# Shaping a nanobody against tyrosine phenol-lyase

The target is bacterial tyrosine phenol-lyase, or possibly one domain of it: MAVGLEEMTETEVAGSSPQFIEYFAERLQEYGVPVVTPPGGLACHVDAKAFLPHIPPLQYPAEALNAAMYLVSGARGVERGTMSEDRDQNGDEIVARMELVRIAIPRRAFTLGQIEYVAQRVSWLHQHRELIGGLRFVEEPPVMRFFFGRLEPLGGDWGKKIVDAFHTDFGTEL

The starting binder is a nanobody: QVQLQESGGGLVQPGGSLRLSCAASGTDVFTHSMGWYRQAPGKERELVASILKSGLPVYAESVEGRFTISRDNVKNTLYLQMNSLKPEDTAMYYCRDDKTGSWGQGTQVTVSS

Here is the predicted structure of the unmutated complex.
């Protein structure tokens, strides 16, 4: 609970670094990672629909991408996709128009080198995107499921496979 | 085959200036981002300045206001103008081609009284 609230406080609005955000977005584009262009000024939005075309919206590709990015880079964004929609009054899913991972760069939270570190690891993840699977709720409250819900991997522990592949392939600094 | 050759390093007094050059071949310094990194003895290599494909320069906080990154399309060369140098700037400086991940051999900058 507290971690989710802290991540959603948007303190980066007061201290955001537009140059670092533009740097991050452009570096991801150079690596071939799909991002929304131009950057939103306060954040970089990674396009999870383009990143993970094999994951349907009801398996929450933006949250799956967010989780995978955290595993390889330590950076956690905010999901802006189908998981963030509560169910309608009939209990049916509301498919979001976009599946985005919003990454904000709070001022003084990261050095320029750390931003490049994250970009390189997201690039590695994109090259291994077939390892990322979908998610399902195991605890789904009737409202604010994006905040209070709990999800697990579909089709086995693909998170472990990603971590194992990452440790085998990627261990070299810049 | 990408080749990067740094030059312009040397010994300089605190408060002095140096201009580093990175002559590139096998790559075009204008078609993607380029970066300057530095590595002091016993420390990790750190990014100090980058110039994006768009031409936007981005700097580490430790050098902002003192260092200026630029490039010359005609000479296919990346530059780092370093002003108001401090002993903490002492390091081996490397040019990096961000498209291929290629590095130059480095040029030593020593700031000492």
């Amino acid at each position: 609970m507290a971690v989710g609230l802290e991540e959603m406080t948007e303190t980066e609005v007061a201290g955001s670094s537009p140059q670092f955000i533009e740097y991050f977005a452009e570096r991801l584009q150079e690596y071939g990672v799909p991002v929304v262009t131009p950057p939103g000024g306060l954040a970089c939005h990674v396009d999870a629909k383009a990143f993970l075309p094999h994951i349907p919206p009801l398996q929450y590709p933006a949250e799956a991408l967010n989780a995978a990015m955290y595993l390889v880079s330590g950076a956690r964004g905010v999901e802006r996709g189908t998981m963030s929609e509560d169910r309608d009054q009939n209990g049916d899913e509301i498919v979001a128009r976009m599946e985005l991972v919003r990454i904000a760069i709070p001022r003084r939270a990261f050095t320029l080198g750390q931003i490049e570190y994250v970009a390189q690891r997201v690039s590695w993840l994109h090259q291994h995107r077939e390892l990322i699977g979908g998610l399902r709720f195991v605890e789904e409250p009737p409202v604010m499921r994006f905040f209070f819900g709990r999800l697990e991997p579909l089709g086995g522990d693909w998170g472990k496979k990603i971590v194992d592949a990452f440790h085998t392939d990627f261990g070299t600094e810049l | 085959q990408v080749q990067l050759q740094e030059s312009g390093g040397g010994l300089v007094q605190p408060g002095g200036s140096l201009r580093l050059s990175c002559a590139a071949s096998g790559t075009d310094v204008f078609t993607h981002s380029m970066g300057w990194y530095r590595q002091a003895p016993g420390k990790e290599r750190e990014l100090v300045a980058s110039i994006l494909k768009s031409g936007l320069p981005v700097y580490a906080e430790s050098v902002e206001g003192r260092f200026t990154i630029s490039r010359d399309n005609v000479k296919n060369t990346l530059y780092l103008q370093m002003n108001s140098l401090k002993p903490e700037d002492t390091a081996m400086y490397y040019c990096r081609d961000d498209k291929t991940g290629s590095w130059g051999q480095g040029t030593q900058v020593t700031v000492s009284s």

The site is largely helical. One stretch of the target presents Phe20 and Tyr23 alongside charged Glu22, Glu26, Arg27 and Glu30, while another contributes Leu112. Numbering runs sequentially along each chain, without an antibody scheme.

Every structure here is computed, and every outcome is judged from those models rather than measured. Each candidate modifies the incumbent, the best design so far. Substituted residues always belong to the binder, and the partners they contact belong to the target.

## 1. Positions 33 and 53

What happens with leucine in place of Ser33 in CDR1 and tyrosine in place of Lys53 in CDR2? Predicted affinity decreases. Ser33 hydrogen-bonds to the target's Arg27 and Glu30, and the Lys53 backbone to Glu26. Leucine has no hydroxyl to offer, which may matter, but the candidate cannot be placed reliably.

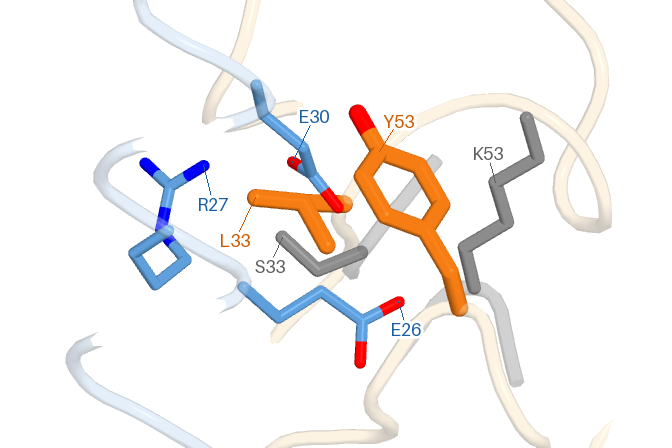
Leucine at 33 and tyrosine at 53 (orange) overlay the old side chains (gray) in the earlier pose, near target Glu26, Arg27 and Glu30 (blue). Only one of the repeated predictions is pictured each time, with dashes for its possible hydrogen bonds; the discussion ignores those that don't recur across predictions.

## 2. Positions 52, 56 and 96

How about lysine in place of Leu52, glutamine in place of Leu56 and threonine in place of Arg96? The trio is predicted to diminish binding. In CDR2, Leu52 rests against Tyr23 and Glu26, and Leu56 against Glu22. Threonine removes a CDR3 positive charge near the target's Arg27, but losing nonpolar cover may cost more. The new pose is uncertain.

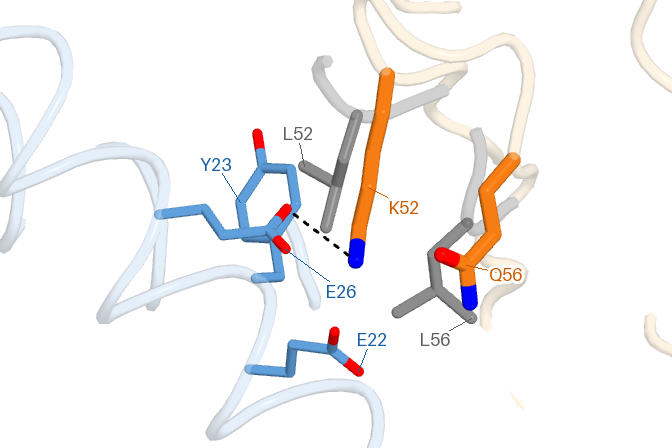
Lysine at 52 and glutamine at 56 appear with target Glu22, Tyr23 and Glu26.

## 3. Position 33

What does histidine in place of Ser33 do alone? It lowers predicted affinity, leaving no dependable pose. Histidine can form hydrogen bonds, so polarity is evidently not enough. Serine's small size probably helps it fit beside Arg27 and Glu30.

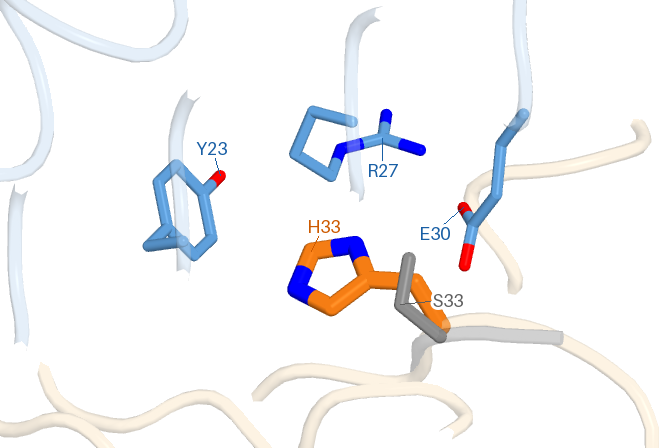
Histidine at 33 appears with target Tyr23, Arg27 and Glu30.

## 4. Position 58

And tyrosine in place of Val58, in CDR2? Predicted affinity increases. Valine contacts Phe20, Tyr23 and Leu112, whereas tyrosine trades Phe20 for Gln19. Elsewhere, binder Ser33 settles against Arg27 and framework Leu47 against Gly113 and Glu116, though Leu56 leaves Glu22. A larger side chain seems to fill this mostly nonpolar patch better. This candidate becomes the incumbent.

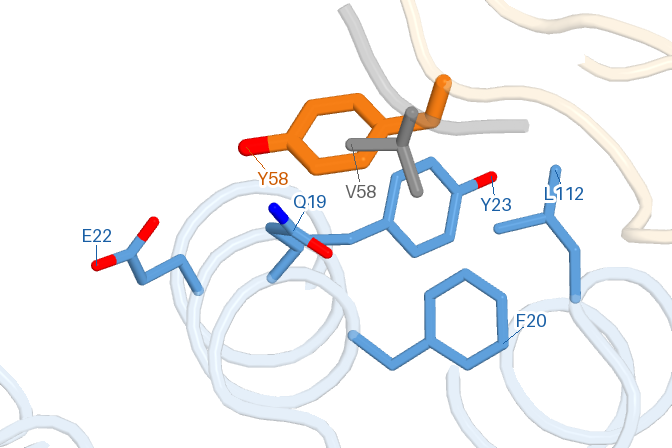
Tyrosine at 58 appears with target Gln19, Phe20, Tyr23 and Leu112.

## 5. Positions 28, 33 and 58

What follows from leucine in place of Asp28, alanine in place of Ser33 and leucine in place of Tyr58? Predicted affinity decreases sharply. Asp28, in CDR1, has no consistent partner, while alanine removes the hydroxyl beside Arg27 and Glu30, and leucine replaces the ring against Tyr23. That hydroxyl is a plausible suspect, but without a trustworthy pose the effects cannot be separated.

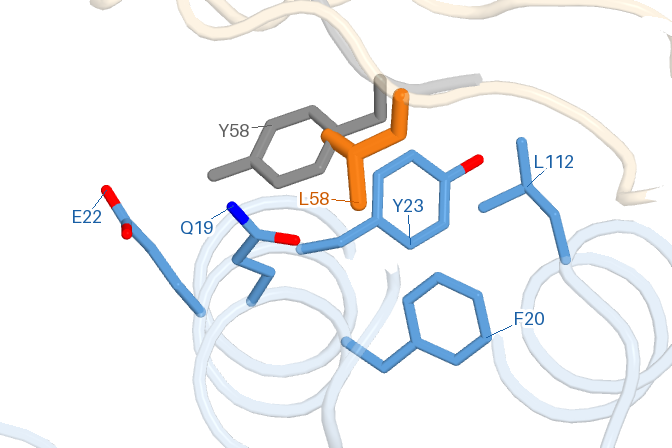
Leucine at 58 appears with target Gln19, Phe20, Tyr23 and Leu112.

## 6. Positions 33, 58 and 96

Where do tyrosine in place of Ser33, phenylalanine in place of Tyr58 and valine in place of Arg96 lead? They are predicted to diminish binding. Phe58 keeps tyrosine's partners and adds Glu22, while Val96 makes no lasting contact. Tyr33 lies against Tyr23 and Arg27 and hydrogen-bonds to Tyr23, but the bonds to Arg27 and Glu30 vanish.

Binder Ser54 also loses its bond to Glu26, Ser50 its contact with Tyr23, and Asp98 its packing against Arg27. The added bulk at 33 may be disturbing its neighbours.

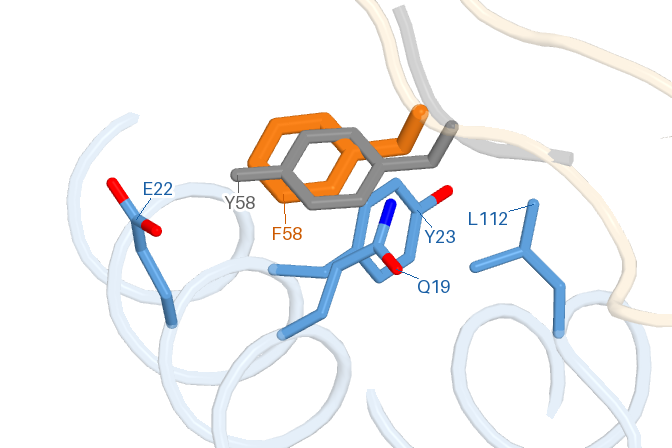
Phenylalanine at 58 appears with target Gln19, Glu22, Tyr23 and Leu112.

## 7. Positions 50 and 58

What of tryptophan in place of Ser50 and valine in place of Tyr58? Predicted affinity falls steeply, and the pose is unresolved. Ser50, in CDR2, already touches the target's Tyr23, so a large ring may not fit. Valine also undoes the earlier gain at 58.

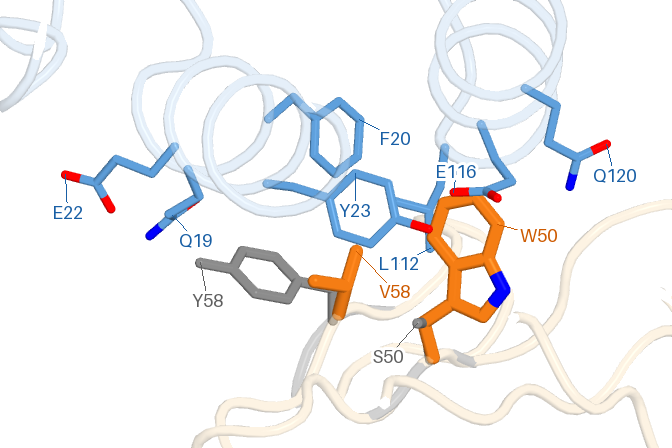
Tryptophan at 50 and valine at 58 overlay the earlier pose near target Phe20, Tyr23 and Leu112.

## 8. Positions 50, 52 and 54

How does CDR2 respond to histidine in place of Ser50, lysine in place of Leu52 and proline in place of Ser54? The set is predicted to diminish binding greatly. Histidine may crowd Tyr23, lysine puts charge where leucine covers Tyr23, Glu26 and Arg27, and proline cannot donate serine's hydrogen bond to Glu26. No firm pose distinguishes these possibilities.

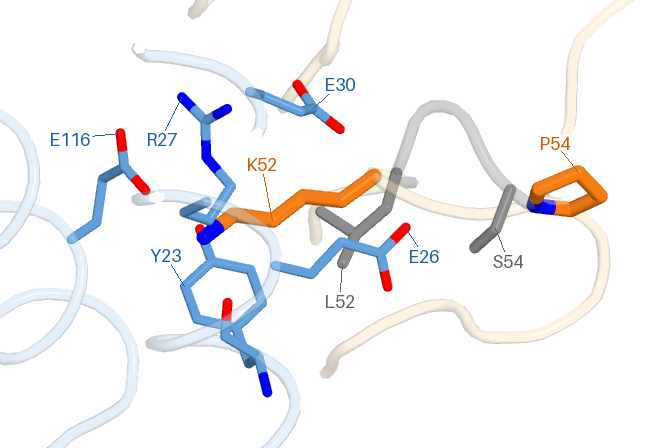
Lysine at 52 and proline at 54 overlay the earlier pose near target Tyr23, Glu26 and Arg27.

## 9. Positions 52 and 54

What about isoleucine in place of Leu52 and arginine in place of Ser54? Predicted affinity decreases markedly, and the placement is unreliable. Isoleucine branches nearer the backbone, which may spoil the fit against Tyr23. Arginine complements Glu26 in charge but may be too long to replace serine's close hydrogen bond.

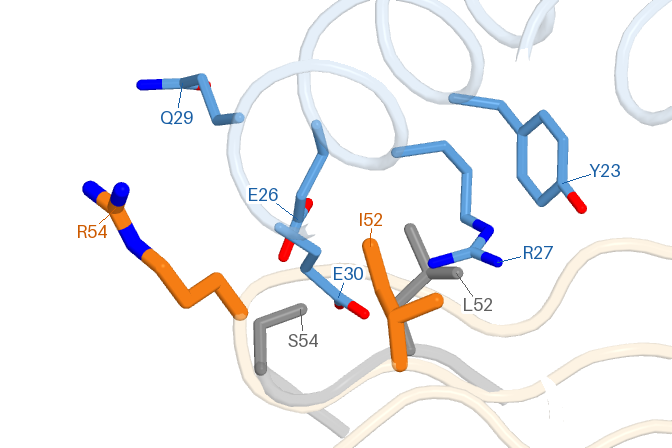
Isoleucine at 52 and arginine at 54 overlay the earlier pose near target Tyr23, Glu26 and Arg27.

## 10. Positions 33, 52 and 58

What results from alanine in place of Ser33, isoleucine in place of Leu52 and leucine in place of Tyr58? Predicted affinity decreases. The candidate loses the hydroxyl facing Arg27 and Glu30 and reshapes both side chains against Tyr23. Its pose is in doubt, so no single substitution can be blamed.

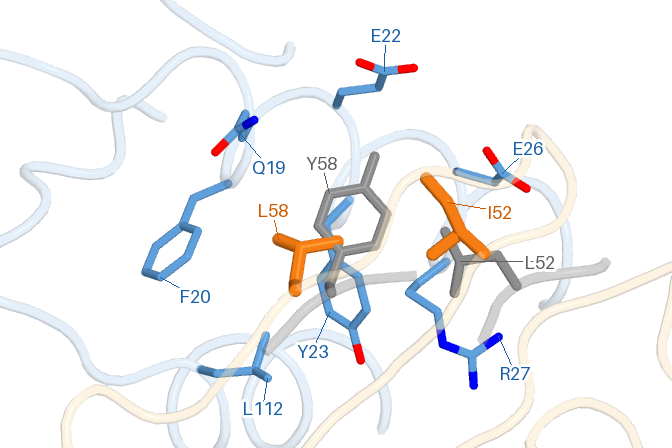
Isoleucine at 52 and leucine at 58 appear with target Phe20, Tyr23, Glu26 and Leu112.

## 11. Positions 52, 54 and 59

How do proline in place of Leu52, asparagine in place of Ser54 and lysine in place of Tyr59 fare? They are predicted to diminish binding severely. Tyr59, in CDR2, only grazes Phe20 and Leu112. Proline could distort the loop over Tyr23, and asparagine could misalign the bond to Glu26, though no convincing pose confirms either.

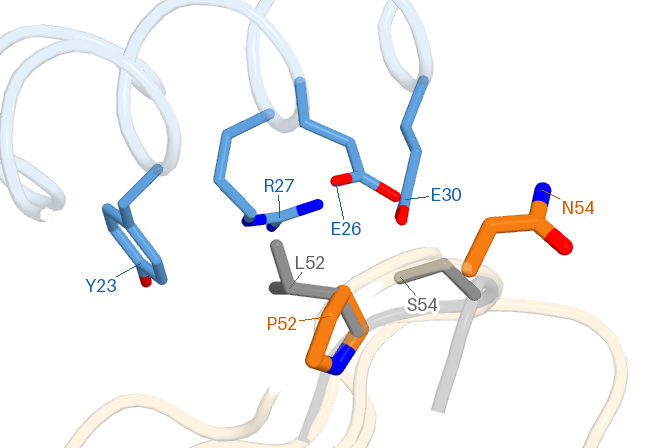
Proline at 52 and asparagine at 54 overlay the earlier pose near target Tyr23, Glu26 and Arg27.

## 12. Positions 52, 58 and 96

What comes of glutamate in place of Leu52, valine in place of Tyr58 and lysine in place of Arg96? Predicted affinity drops a long way. The pose is unsettled, but glutamate would bring like charge beside the target's Glu26. Valine gives up tyrosine's reach to Gln19, and lysine retains the positive charge near Arg27.

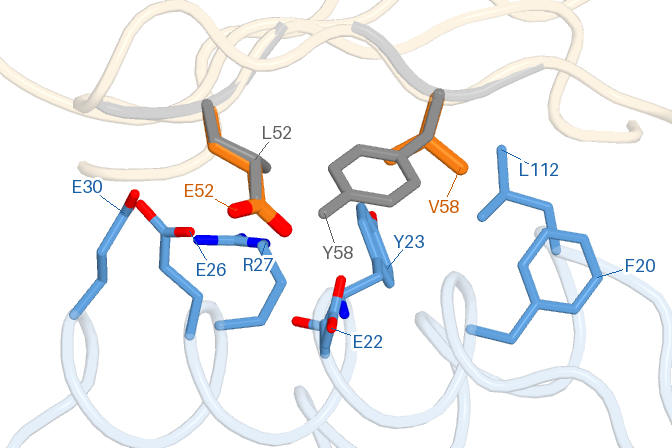
Glutamate at 52 and valine at 58 overlay the earlier pose near target Tyr23, Glu26 and Leu112.

## 13. Positions 54 and 59

And aspartate in place of Ser54, with lysine in place of Tyr59? Predicted affinity decreases substantially. Aspartate would turn a hydrogen bond with Glu26 into repulsion, while lysine would bring charge near nonpolar Phe20 and Leu112. Either could contribute, and the model gives no secure placement.

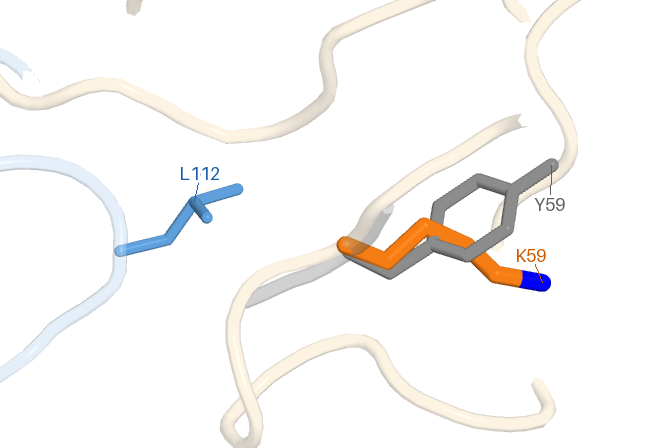
Lysine at 59 appears with target Leu112.

## 14. Positions 29 and 58

What happens with isoleucine in place of Val29 and leucine in place of Tyr58? The pair is predicted to boost binding. Position 29, in CDR1, has no regular partner before or after. Leu58 keeps Gln19, Tyr23 and Leu112 and recovers Phe20, suggesting that reach and nonpolar shape matter more than an aromatic ring.

Binder Leu52 and Leu56 gain Glu22, and Leu56 also gains Gln19. Ser33 and Leu52 stop packing against Arg27, and Leu47 leaves Gly113. Both substitutions enter the incumbent, and neither is tested alone. Candidates 5 and 10 also carry Leu58, so their losses probably come from accompanying changes, such as their shared Ala33.

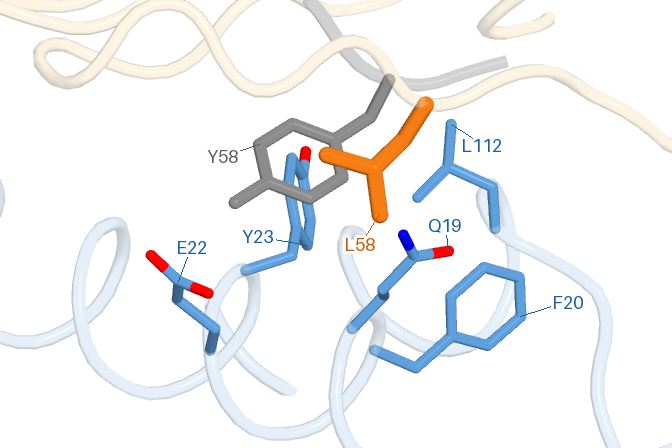
Leucine at 58 appears with target Gln19, Phe20, Tyr23 and Leu112.

## 15. Positions 31, 57 and 98

What about alanine in place of Thr31, alanine in place of Pro57 and leucine in place of Asp98? Predicted affinity increases, and the pose shifts. Ala31, in CDR1, newly brushes Glu30, while position 57, in CDR2, remains without a steady partner. In CDR3, Asp98 forms a salt bridge with Arg27 but sits near like-charged Glu30. Leu98 instead lies against Arg27 and Glu116, its backbone hydrogen-bonding to the target's Arg27 and Tyr31.

Binder Ser50 gains a hydrogen bond to Tyr23, Ser33 and Leu47 regain their lost packing, and Arg96 escapes Arg27's charge. Leu52 leaves Glu22, and Lys53 loses its backbone bond to Glu26. Reduced repulsion and new contacts may outweigh the salt bridge, though the credit belongs to the set. All three substitutions carry forward.

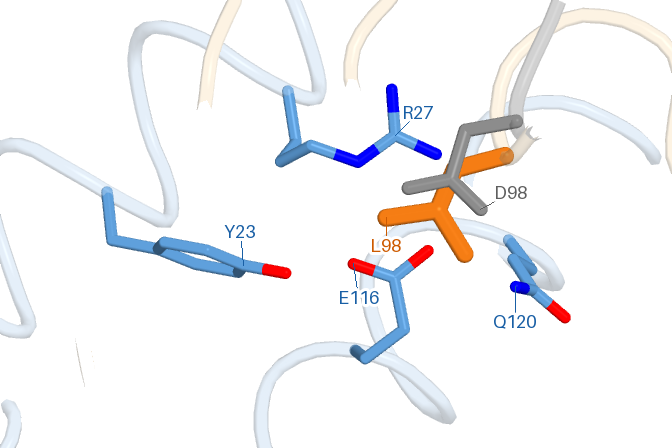
Leucine at 98 appears with target Tyr23, Arg27 and Glu116, with the old binder laid onto the new pose.

## What the target wants

Candidate 15 is the best overall, with a confidently modelled interface and far higher predicted affinity than the start. It carries Ile29, Ala31, Ala57, Leu58 and Leu98: QVQLQESGGGLVQPGGSLRLSCAASGTDIFAHSMGWYRQAPGKERELVASILKSGLALYAESVEGRFTISRDNVKNTLYLQMNSLKPEDTAMYYCRDLKTGSWGQGTQVTVSS

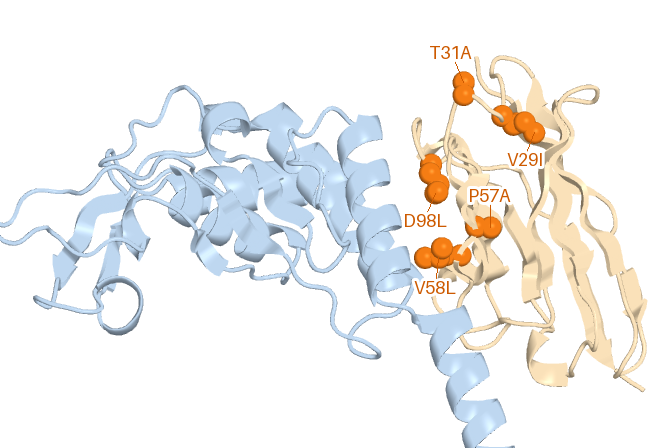
The final complex shows the target in pale blue, the binder in pale orange and side chains differing from the start as orange spheres.

The predictions favor nonpolar cover around the target's Tyr23 and Leu112, supplied by binder leucines at 47, 52, 56 and 58. Position 58 seems to need a side chain that reaches further than valine. In CDR3, they favor leucine at 98 against Arg27 and Glu116, at least alongside Ala31 and Ala57, with binder Arg96 bonding to the backbone of target Leu174.

They also favor small hydroxyl side chains close to the helix: binder Ser33 for Glu30, Ser50 for Tyr23 and Ser54 for Glu26. They argue against bulk at 33 or 50, charge or altered shape at 52, and replacing Ser54 or Tyr59. Among these warnings, only histidine at 33 is tested alone, and the rest are inferred from combinations.